The target was Phi92_gp183: MRKVNVEVLEKFKNTRDCTIGKVYEAILLEDGDIVPAPYHAFNGQVSKVEGGLAICFIDDVGDAVAFPIINKEDKLKITELN

The starting antibody Fv, numbered sequentially along each chain, was: VH: EVQLQQSGPELEKPGASVKISCMASGYTFTKYIMNWVKQSNGKSLEWIGNILPGDGEIRYNQKFKDKATLTVDKSSSTAYMQLKSLTSEDSAVYYCARQSSERRGSSGLGYWGQGTSVTVSS VL: DIVMTQSPATLSVTPGDRVSLSCRASQSILFYLHWYQQKSHESPRLLIKYATQSVIPSRFSGSGSGSDFTLSINSVEPEDVGVYYCQNDTDDPETFGSGTKLEIK

The predicted pose of the binder on its target:
Amino acid sequence: MRKVNVEVLEKFKNTRDCTIGKVYEAILLEDGDIVPAPYHAFNGQVSKVEGGLAICFIDDVGDAVAFPIINKEDKLKITELN
Amino acid sequence: EVQLQQSGPELEKPGASVKISCMASGYTFTKYIMNWVKQSNGKSLEWIGNILPGDGEIRYNQKFKDKATLTVDKSSSTAYMQLKSLTSEDSAVYYCARQSSERRGSSGLGYWGQGTSVTVSS
Amino acid sequence: DIVMTQSPATLSVTPGDRVSLSCRASQSILFYLHWYQQKSHESPRLLIKYATQSVIPSRFSGSGSGSDFTLSINSVEPEDVGVYYCQNDTDDPETFGSGTKLEIK
């Protein structure tokens, strides 16, 4: 997993509480990565990324969001951090 | 106690329109997304769309965007779905269903109305 | 649209059996998978949200992530008769499986 910046270019379901043009500090998850806290704690069960990439960040209302980014490449701008 | 009370059964002719109501109680109506679901033949479930009453944001399943219109009346805590240009394929049970979590679109449908049967005569 | 495939279509069991119902998504949906029970002449009822989170403590448990998911019933009782649906809500449109009918032999 890697630290990235994500900018929402067009909203969709998981970015309902985001602002277009705002940059969020996020974690990019790769296939096989475990979704980190606080993005995974559903009854203490472990959630693995499978079948592509996922992104995690905190939205404008303070909610921890995590979602797969397949077919969202034109709606998000992802820039790696060092 | 969260309750969703839907309007009664409808019998309509092809080409007509019907408006189904879903009166909500026991929670803050404006804070939770209301969904609509079609059940055909007592089995097939299809998501029609949803609306967040607080800001009026609506999302439709593309399949239903020219069939269904979702509205709310905040003063009566009531959600509505209008179906237009009815055909026999619209004969189904229609449910309103509230999201489990406040403002979260992806949280499961925790509360369901009792369903409204719509029958379109041939 | 993400296709949700449930198997088996019908499951006939004896009370006390431990059973598992399968749900597969046509692409990764991470943990955005919910399970519902619908008894005859009733509305659907949410059992499990986010693949594994039980809504009410019960004999039902959920497992899986990504594209393969399982609903388990640790000891089937007669009141469990009904149809079980999985639902993806990763994005629009939300989609349901065709259901697994649970029957008592």
């Amino acid at each position: 997993m890697r630290k990235v910046n994500v900018e929402v270019l067009e909203k969709f379901k998981n970015t309902r509480d985001c602002t277009i043009g705002k940059v969020y500090e996020a974690i990019l998850l790769e296939d096989g990565d475990i979704v980190p806290a606080p993005y995974h704690a559903f009854n203490g069960q472990v959630s693995k990324v499978e079948g592509g990439l996922a992104i995690c960040f905190i939205d404008d209302v303070g909610d921890a969001v995590a979602f797969p980014i397949i077919n969202k490449e034109d709606k998000l701008k992802i820039t790696e951090l060092n | 106690e969260v309750q969703l009370q839907q309007s009664g059964p409808e019998l309509e002719k092809p080409g007509a329109s019907v408006k189904i109501s879903c009166m909500a109680s026991g929670y803050t109506f404006t804070k939770y997304i209301m969904n609509w679901v079609k059940q055909s033949n007592g089995k097939s479930l299809e998501w029609i769309g949803n609306i967040l009453p607080g800001d009026g944001e609506i999302r439709y399943n593309q399949k239903f965007k020219d069939k269904a219109t979702l509205t709310v009346d905040k003063s009566s805590s009531t959600a509505y779905m209008q179906l237009k240009s009815l055909t026999s394929e619209d004969s189904a049970v229609y449910y309103c269903a509230r999201q489990s979590s406040e403002r979260r679109g992806s949280s499961g449908l925790g509360y369901w109305g009792q369903g409204t049967s719509v029958t379109v005569s041939s | 649209d993400i296709v949700m495939t449930q198997s088996p279509a019908t499951l006939s069991v004896t009370p006390g059996d431990r059973v598992s119902l399968s749900c597969r998504a046509s692409q990764s949906i991470l943990f955005y998978l919910h399970w519902y029970q619908q008894k005859s002449h009733e509305s659907p009822r949410l059992l499990i949200k986010y693949a594994t989170q039980s809504v009410i403590p019960s004999r039902f448990s959920g497992s899986g992530s990504g594209s393969d998911f399982t609903l388990s019933i640790n000891s089937v009782e007669p009141e469990d008769v009904g149809v079980y649906y999985c639902q993806n809500d990763t994005d629009d449109p939300e989609t349901f499986g065709s259901g697994t009918k649970l029957e008592i032999k």

None of these binders was made or tested, and all structures and binding effects are computed predictions.

## Step 1: Heavy-chain Ser106Leu and light-chain Leu30Ile

Heavy-chain Ser106Leu changed a residue that grazed target Lys13 and Asn14, and light-chain Leu30Ile one that lay against target Val49, Ala66, Phe67 and Pro68. Calculations indicated that the pair strongly disfavored complex formation relative to the starting design. Leu106 only brushed Asn14, and Ile30 lost Val49 and Ala66. Isoleucine's earlier branching may have fitted this nonpolar patch poorly, outweighing polar contacts gained elsewhere, but neither mutation was tried alone.

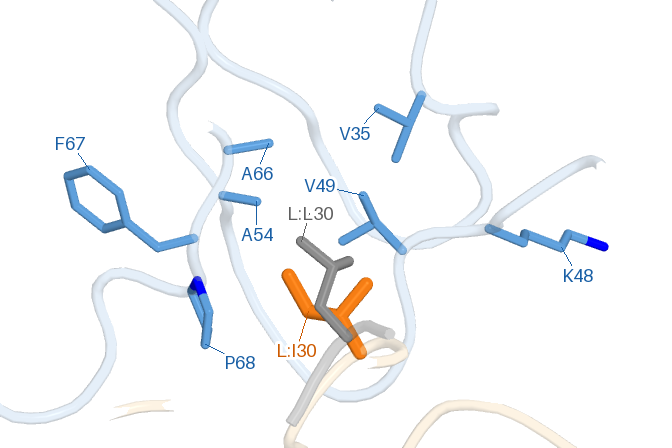
Light-chain Leu30Ile is shown with the old side chain gray, the new one orange and target residues, including Val49, Ala66, Phe67 and Pro68, blue. Dashes in these pictures mark polar contacts in a single prediction; only those that persist from model to model count as bonds in the text.

## Step 2: Light-chain Tyr32Asn

Light-chain Tyr32 hydrogen-bonded to the backbone of target Ala66 and rested on Phe67. Tyr32Asn yielded a binder predicted to be looser than the starting design. Asn32 made only glancing contact with Ala66, probably because its amide could not reach as far as the tyrosine hydroxyl.

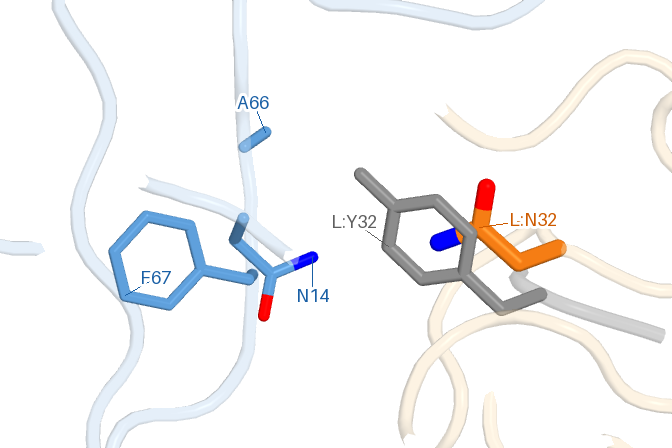
Light-chain Tyr32Asn is shown with target Asn14, Ala66 and Phe67.

## Step 3: Light-chain Asp91His

Light-chain Asp91 formed a salt bridge with target Lys72. The binder carrying Asp91His underperformed the starting design in predicted binding. Histidine still lay against Lys72 but, being largely uncharged, presumably could not replace the attraction of a carboxylate.

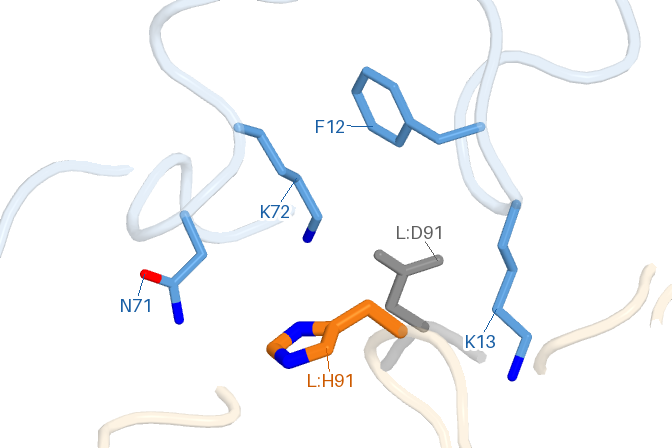
Light-chain Asp91His is shown with target Lys13, Asn71 and Lys72.

## Step 4: Light-chain Leu30Asn

Light-chain Leu30Asn put an amide where leucine had covered target Val49, Ala66, Phe67 and Pro68. As a result, predicted affinity fell sharply. The complex could no longer be modelled reliably, suggesting that this hydrophobic contact helped to seat the whole antibody.

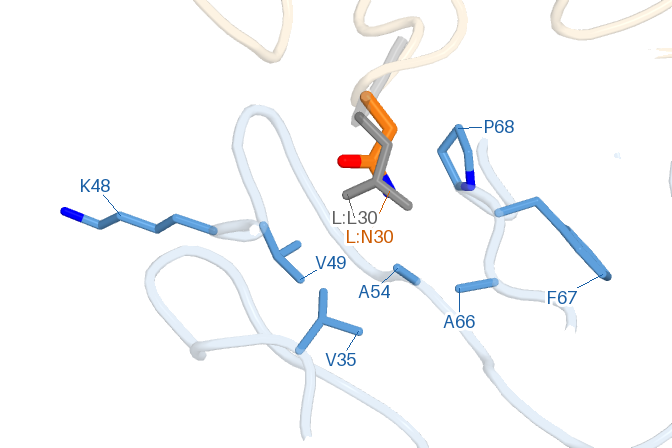
Light-chain Leu30Asn is shown with target Val49, Ala66, Phe67 and Pro68.

## Step 5: Light-chain Ser54His

Light-chain Ser54, in CDR-L2, had no lasting contact with the target. Ser54His made computed binding essentially no different and was not kept. Histidine found no stable partner either, which likely explained the indifference.

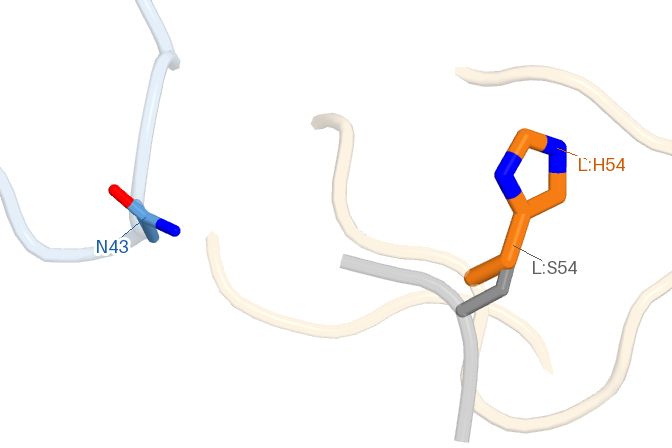
Light-chain Ser54His is shown with target Asn43.

## Step 6: Light-chain Asp91Asn

Light-chain Asp91Asn removed the charge paired with target Lys72 while nearly preserving the side chain's shape. Calculations indicated that it strongly disfavored complex formation. Asn91 only skimmed target Lys13 and Lys72, and other light-chain residues lost packing against target Gly51, Phe67 and Pro68. Together with the histidine result, this pointed to negative charge as the property that mattered.

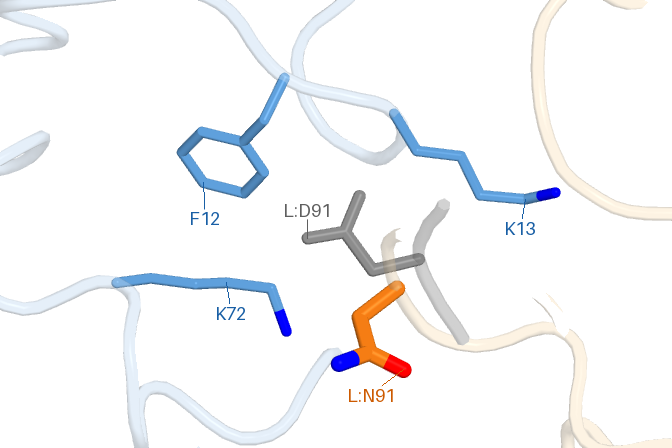
Light-chain Asp91Asn is shown with target Phe12, Lys13 and Lys72.

## Step 7: Light-chain Leu30Tyr

Light-chain Leu30Tyr enlarged the residue sitting on target Val49, Ala66, Phe67 and Pro68. It yielded a far looser binder in the predictions, leaving the starting sequence as the best design so far. Tyr30 kept Val49 and Pro68 and reached target Ala54, but gave up Ala66 and Phe67. Other light-chain packing also disappeared, so the ring was probably too bulky for the site.

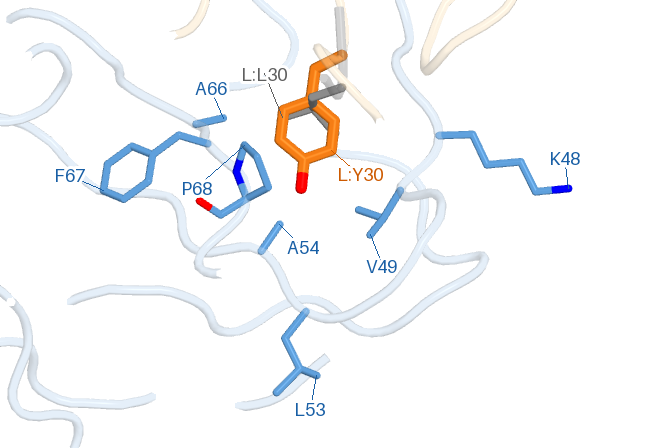
Light-chain Leu30Tyr is shown with target Val49, Ala54, Ala66, Phe67 and Pro68.

## Step 8: Heavy-chain Ser106Asn and light-chain Thr90Asn

Heavy-chain Ser106Asn replaced the serine that grazed target Lys13 and Asn14, and light-chain Thr90Asn a CDR-L3 residue resting on target Pro68. The binder carrying both outperformed the starting design in predicted binding and became the best design so far. Asn106 remained marginal, whereas Asn90 kept Pro68 and added a backbone hydrogen bond to Asn14, although light-chain Tyr32 slipped off target Phe67. The new bond was a plausible source of the gain, but the mutations were not separated.

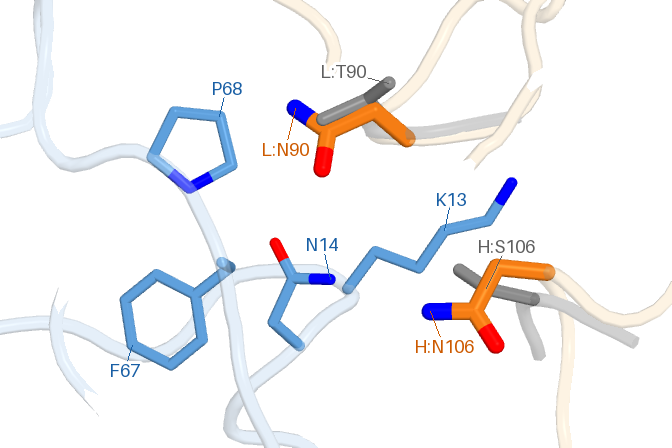
Light-chain Thr90Asn and heavy-chain Ser106Asn are shown with target Lys13, Asn14, Phe67 and Pro68.

## Step 9: Heavy-chain Arg59Glu and Arg103Lys

Heavy-chain Arg59Glu reversed a charge at the edge of target Phe12 and Lys13, while heavy-chain Arg103Lys shortened the salt-bridge partner of target Asp17. As a result, predicted affinity decreased, and both were discarded. Glu59 only brushed target Arg16, and Lys103 held no persistent contact. Losing the Asp17 bridge may have been responsible, since lysine lacks arginine's reach and forked hydrogen-bonding group, though Glu59 could also have contributed.

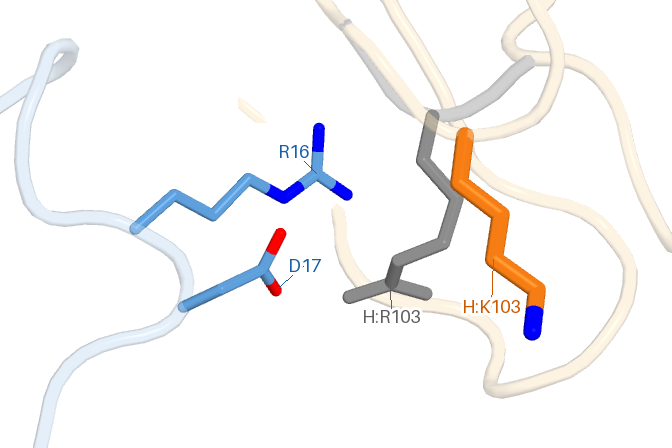
Heavy-chain Arg103Lys is shown with target Arg16 and Asp17.

## Step 10: Heavy-chain Ile33Trp

Heavy-chain Ile33, in CDR-H1, scarcely reached target Arg16. Ile33Trp made predicted binding stronger and was carried forward. The tryptophan packed against Arg16, likely helping because a broad, electron-rich ring suits the flat, positively charged end of arginine.

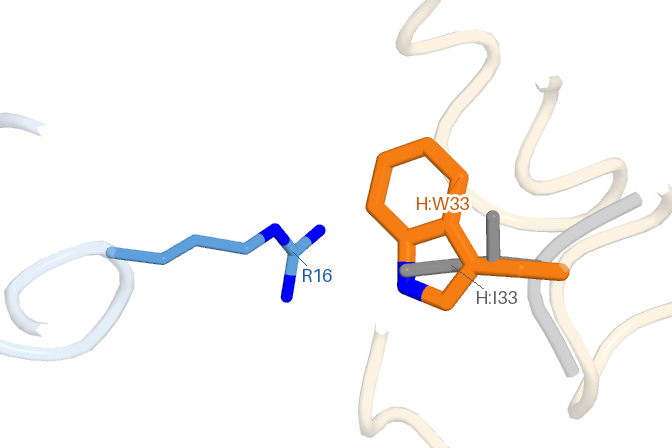
Heavy-chain Ile33Trp is shown with target Arg16.

## Step 11: Heavy-chain Leu52Tyr

Heavy-chain Leu52, in CDR-H2, also lay at the fringe of target Arg16. Calculations indicated that Leu52Tyr was about neutral toward complex formation, and it was not kept. Tyr52 stayed just as peripheral, suggesting that an aromatic ring near this arginine helped only if it could pack closely.

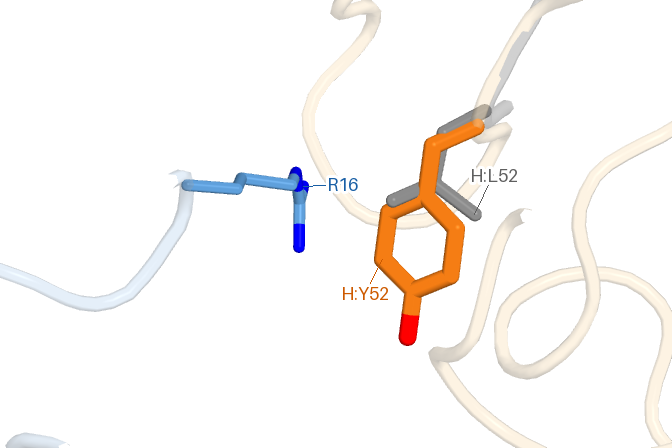
Heavy-chain Leu52Tyr is shown with target Arg16.

## Step 12: Light-chain Leu30Asn

Light-chain Leu30Asn was now applied to the best design so far, in which leucine covered target Ala66, Phe67 and Pro68. It yielded a binder predicted to be far looser. Again no dependable bound arrangement emerged, so the gains elsewhere had apparently not relieved the need for this hydrophobic anchor.

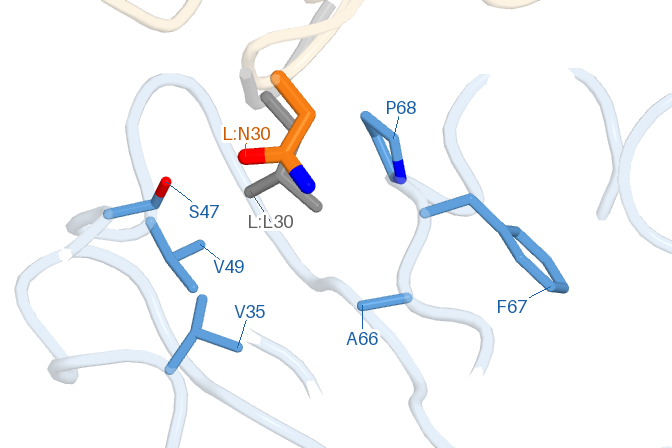
Light-chain Leu30Asn is shown with target Val49, Ala66, Phe67 and Pro68.

## Step 13: Light-chain Asp89Gly

Light-chain Asp89 hydrogen-bonded through its backbone to target Lys13. The binder carrying Asp89Gly roughly matched the best design so far in predicted binding and did not replace it. Glycine preserved the bond, which probably explained why the side chain was dispensable.

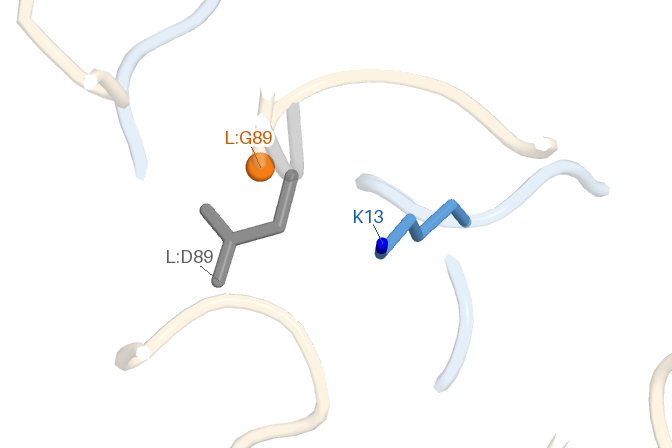
Light-chain Asp89Gly is shown with target Lys13.

## Step 14: Heavy-chain Leu109Met

Heavy-chain Leu109, in CDR-H3, made no sustained contact with the target. After Leu109Met, predicted affinity held about level, and leucine was retained. Methionine did not engage the target either, so this conservative exchange presumably had little to influence.

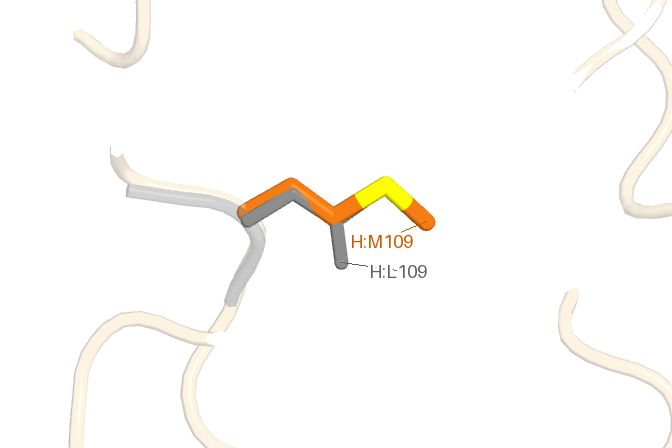
Heavy-chain Leu109Met is shown with no target residue near enough to draw.

## Step 15: Heavy-chain Arg104Ser

Heavy-chain Arg104, in CDR-H3, lay against target Asp63 and formed a salt bridge with it. Arg104Ser made predicted binding stronger and was adopted. Ser104 had no regular partner, so the local contacts did not explain the gain. The antibody may have settled differently: light-chain Tyr50 gained packing against target Phe42, and light-chain Phe31 traded target Ala66 for Gln45.

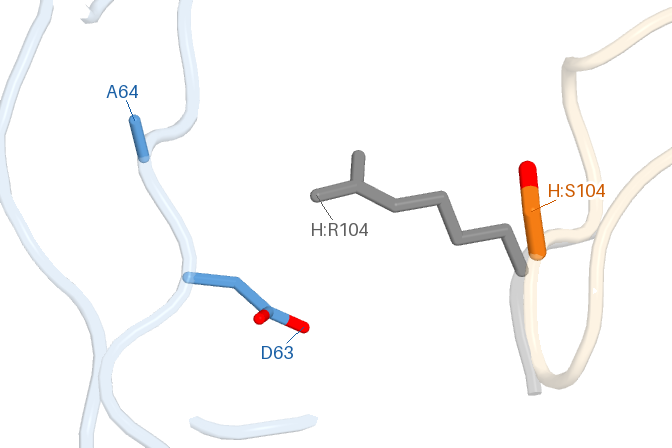
Heavy-chain Arg104Ser is shown with target Asp63 and Ala64.

## Step 16: Light-chain Tyr50His

Light-chain Tyr50, in CDR-L2, rested on Ala41 and Phe42 in a target loop. Calculations indicated that Tyr50His disfavored complex formation, and it was dropped. His50 kept Ala41 but lost Phe42, and light-chain Phe31 lost target Gln45. The smaller, more polar ring probably could not sustain the aromatic packing.

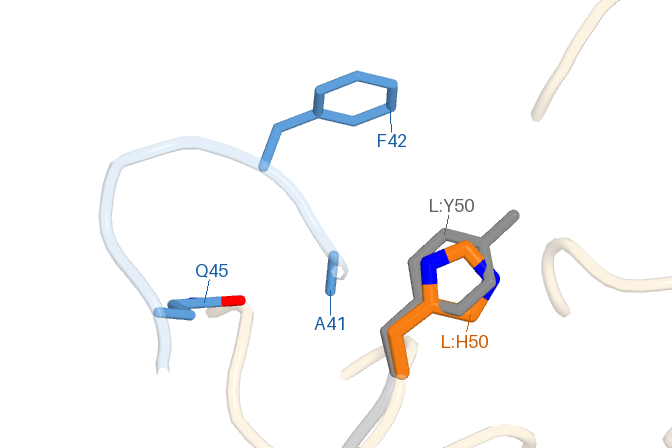
Light-chain Tyr50His is shown with target Ala41, Phe42 and Gln45.

## The final design

The best design overall came from step 15 and carried heavy-chain Ile33Trp, Arg104Ser and Ser106Asn with light-chain Thr90Asn. It was predicted to bind far better than the starting design, through a confidently modelled interface.

Its sequence was: VH: EVQLQQSGPELEKPGASVKISCMASGYTFTKYWMNWVKQSNGKSLEWIGNILPGDGEIRYNQKFKDKATLTVDKSSSTAYMQLKSLTSEDSAVYYCARQSSERSGNSGLGYWGQGTSVTVSS VL: DIVMTQSPATLSVTPGDRVSLSCRASQSILFYLHWYQQKSHESPRLLIKYATQSVIPSRFSGSGSGSDFTLSINSVEPEDVGVYYCQNDNDDPETFGSGTKLEIK

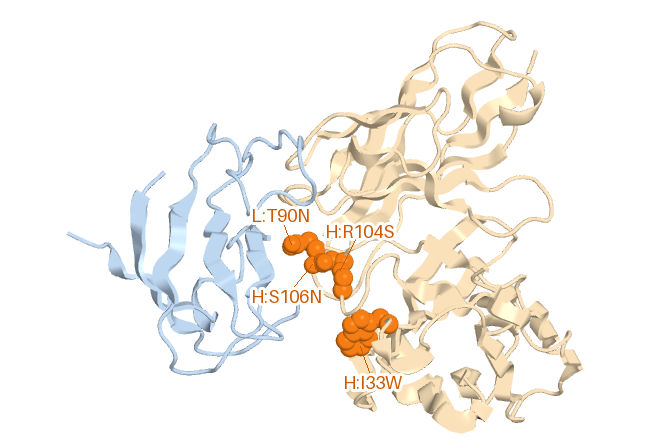
The final complex is shown with the target pale blue, the binder pale orange and the side chains that differ from the start as orange spheres.

## What the predictions favored

On the light chain, the predictions favored a medium-sized aliphatic side chain, Leu30, on the target strand bearing Ala66, Phe67 and Pro68. Around it they favored long aromatic residues, with light-chain Tyr32 reaching the backbone of target Ala66 and light-chain Tyr50 covering target Ala41 and Phe42.

The target's charged loops called for complementary partners. The predictions favored an acid at light-chain position 91 for target Lys72 and tryptophan at heavy-chain position 33 for target Arg16. The final model also paired light-chain Asp92 and Glu94 with target Lys13, and heavy-chain Asp55 and Glu57 with target Arg16, although these acids were never varied. Support for heavy-chain Arg103 opposite target Asp17, and for light-chain Asn90 with heavy-chain Asn106, came only from paired mutations. Not every salt bridge was worth keeping, since serine was preferred to arginine at heavy-chain position 104.

Mutations at positions with only marginal or backbone contact often changed little, unless the new side chain established packing. The changes to avoid, by these predictions, were a polar or bulky residue at light-chain position 30, loss of the charge at light-chain position 91, and smaller polar replacements for light-chain Tyr32 and Tyr50.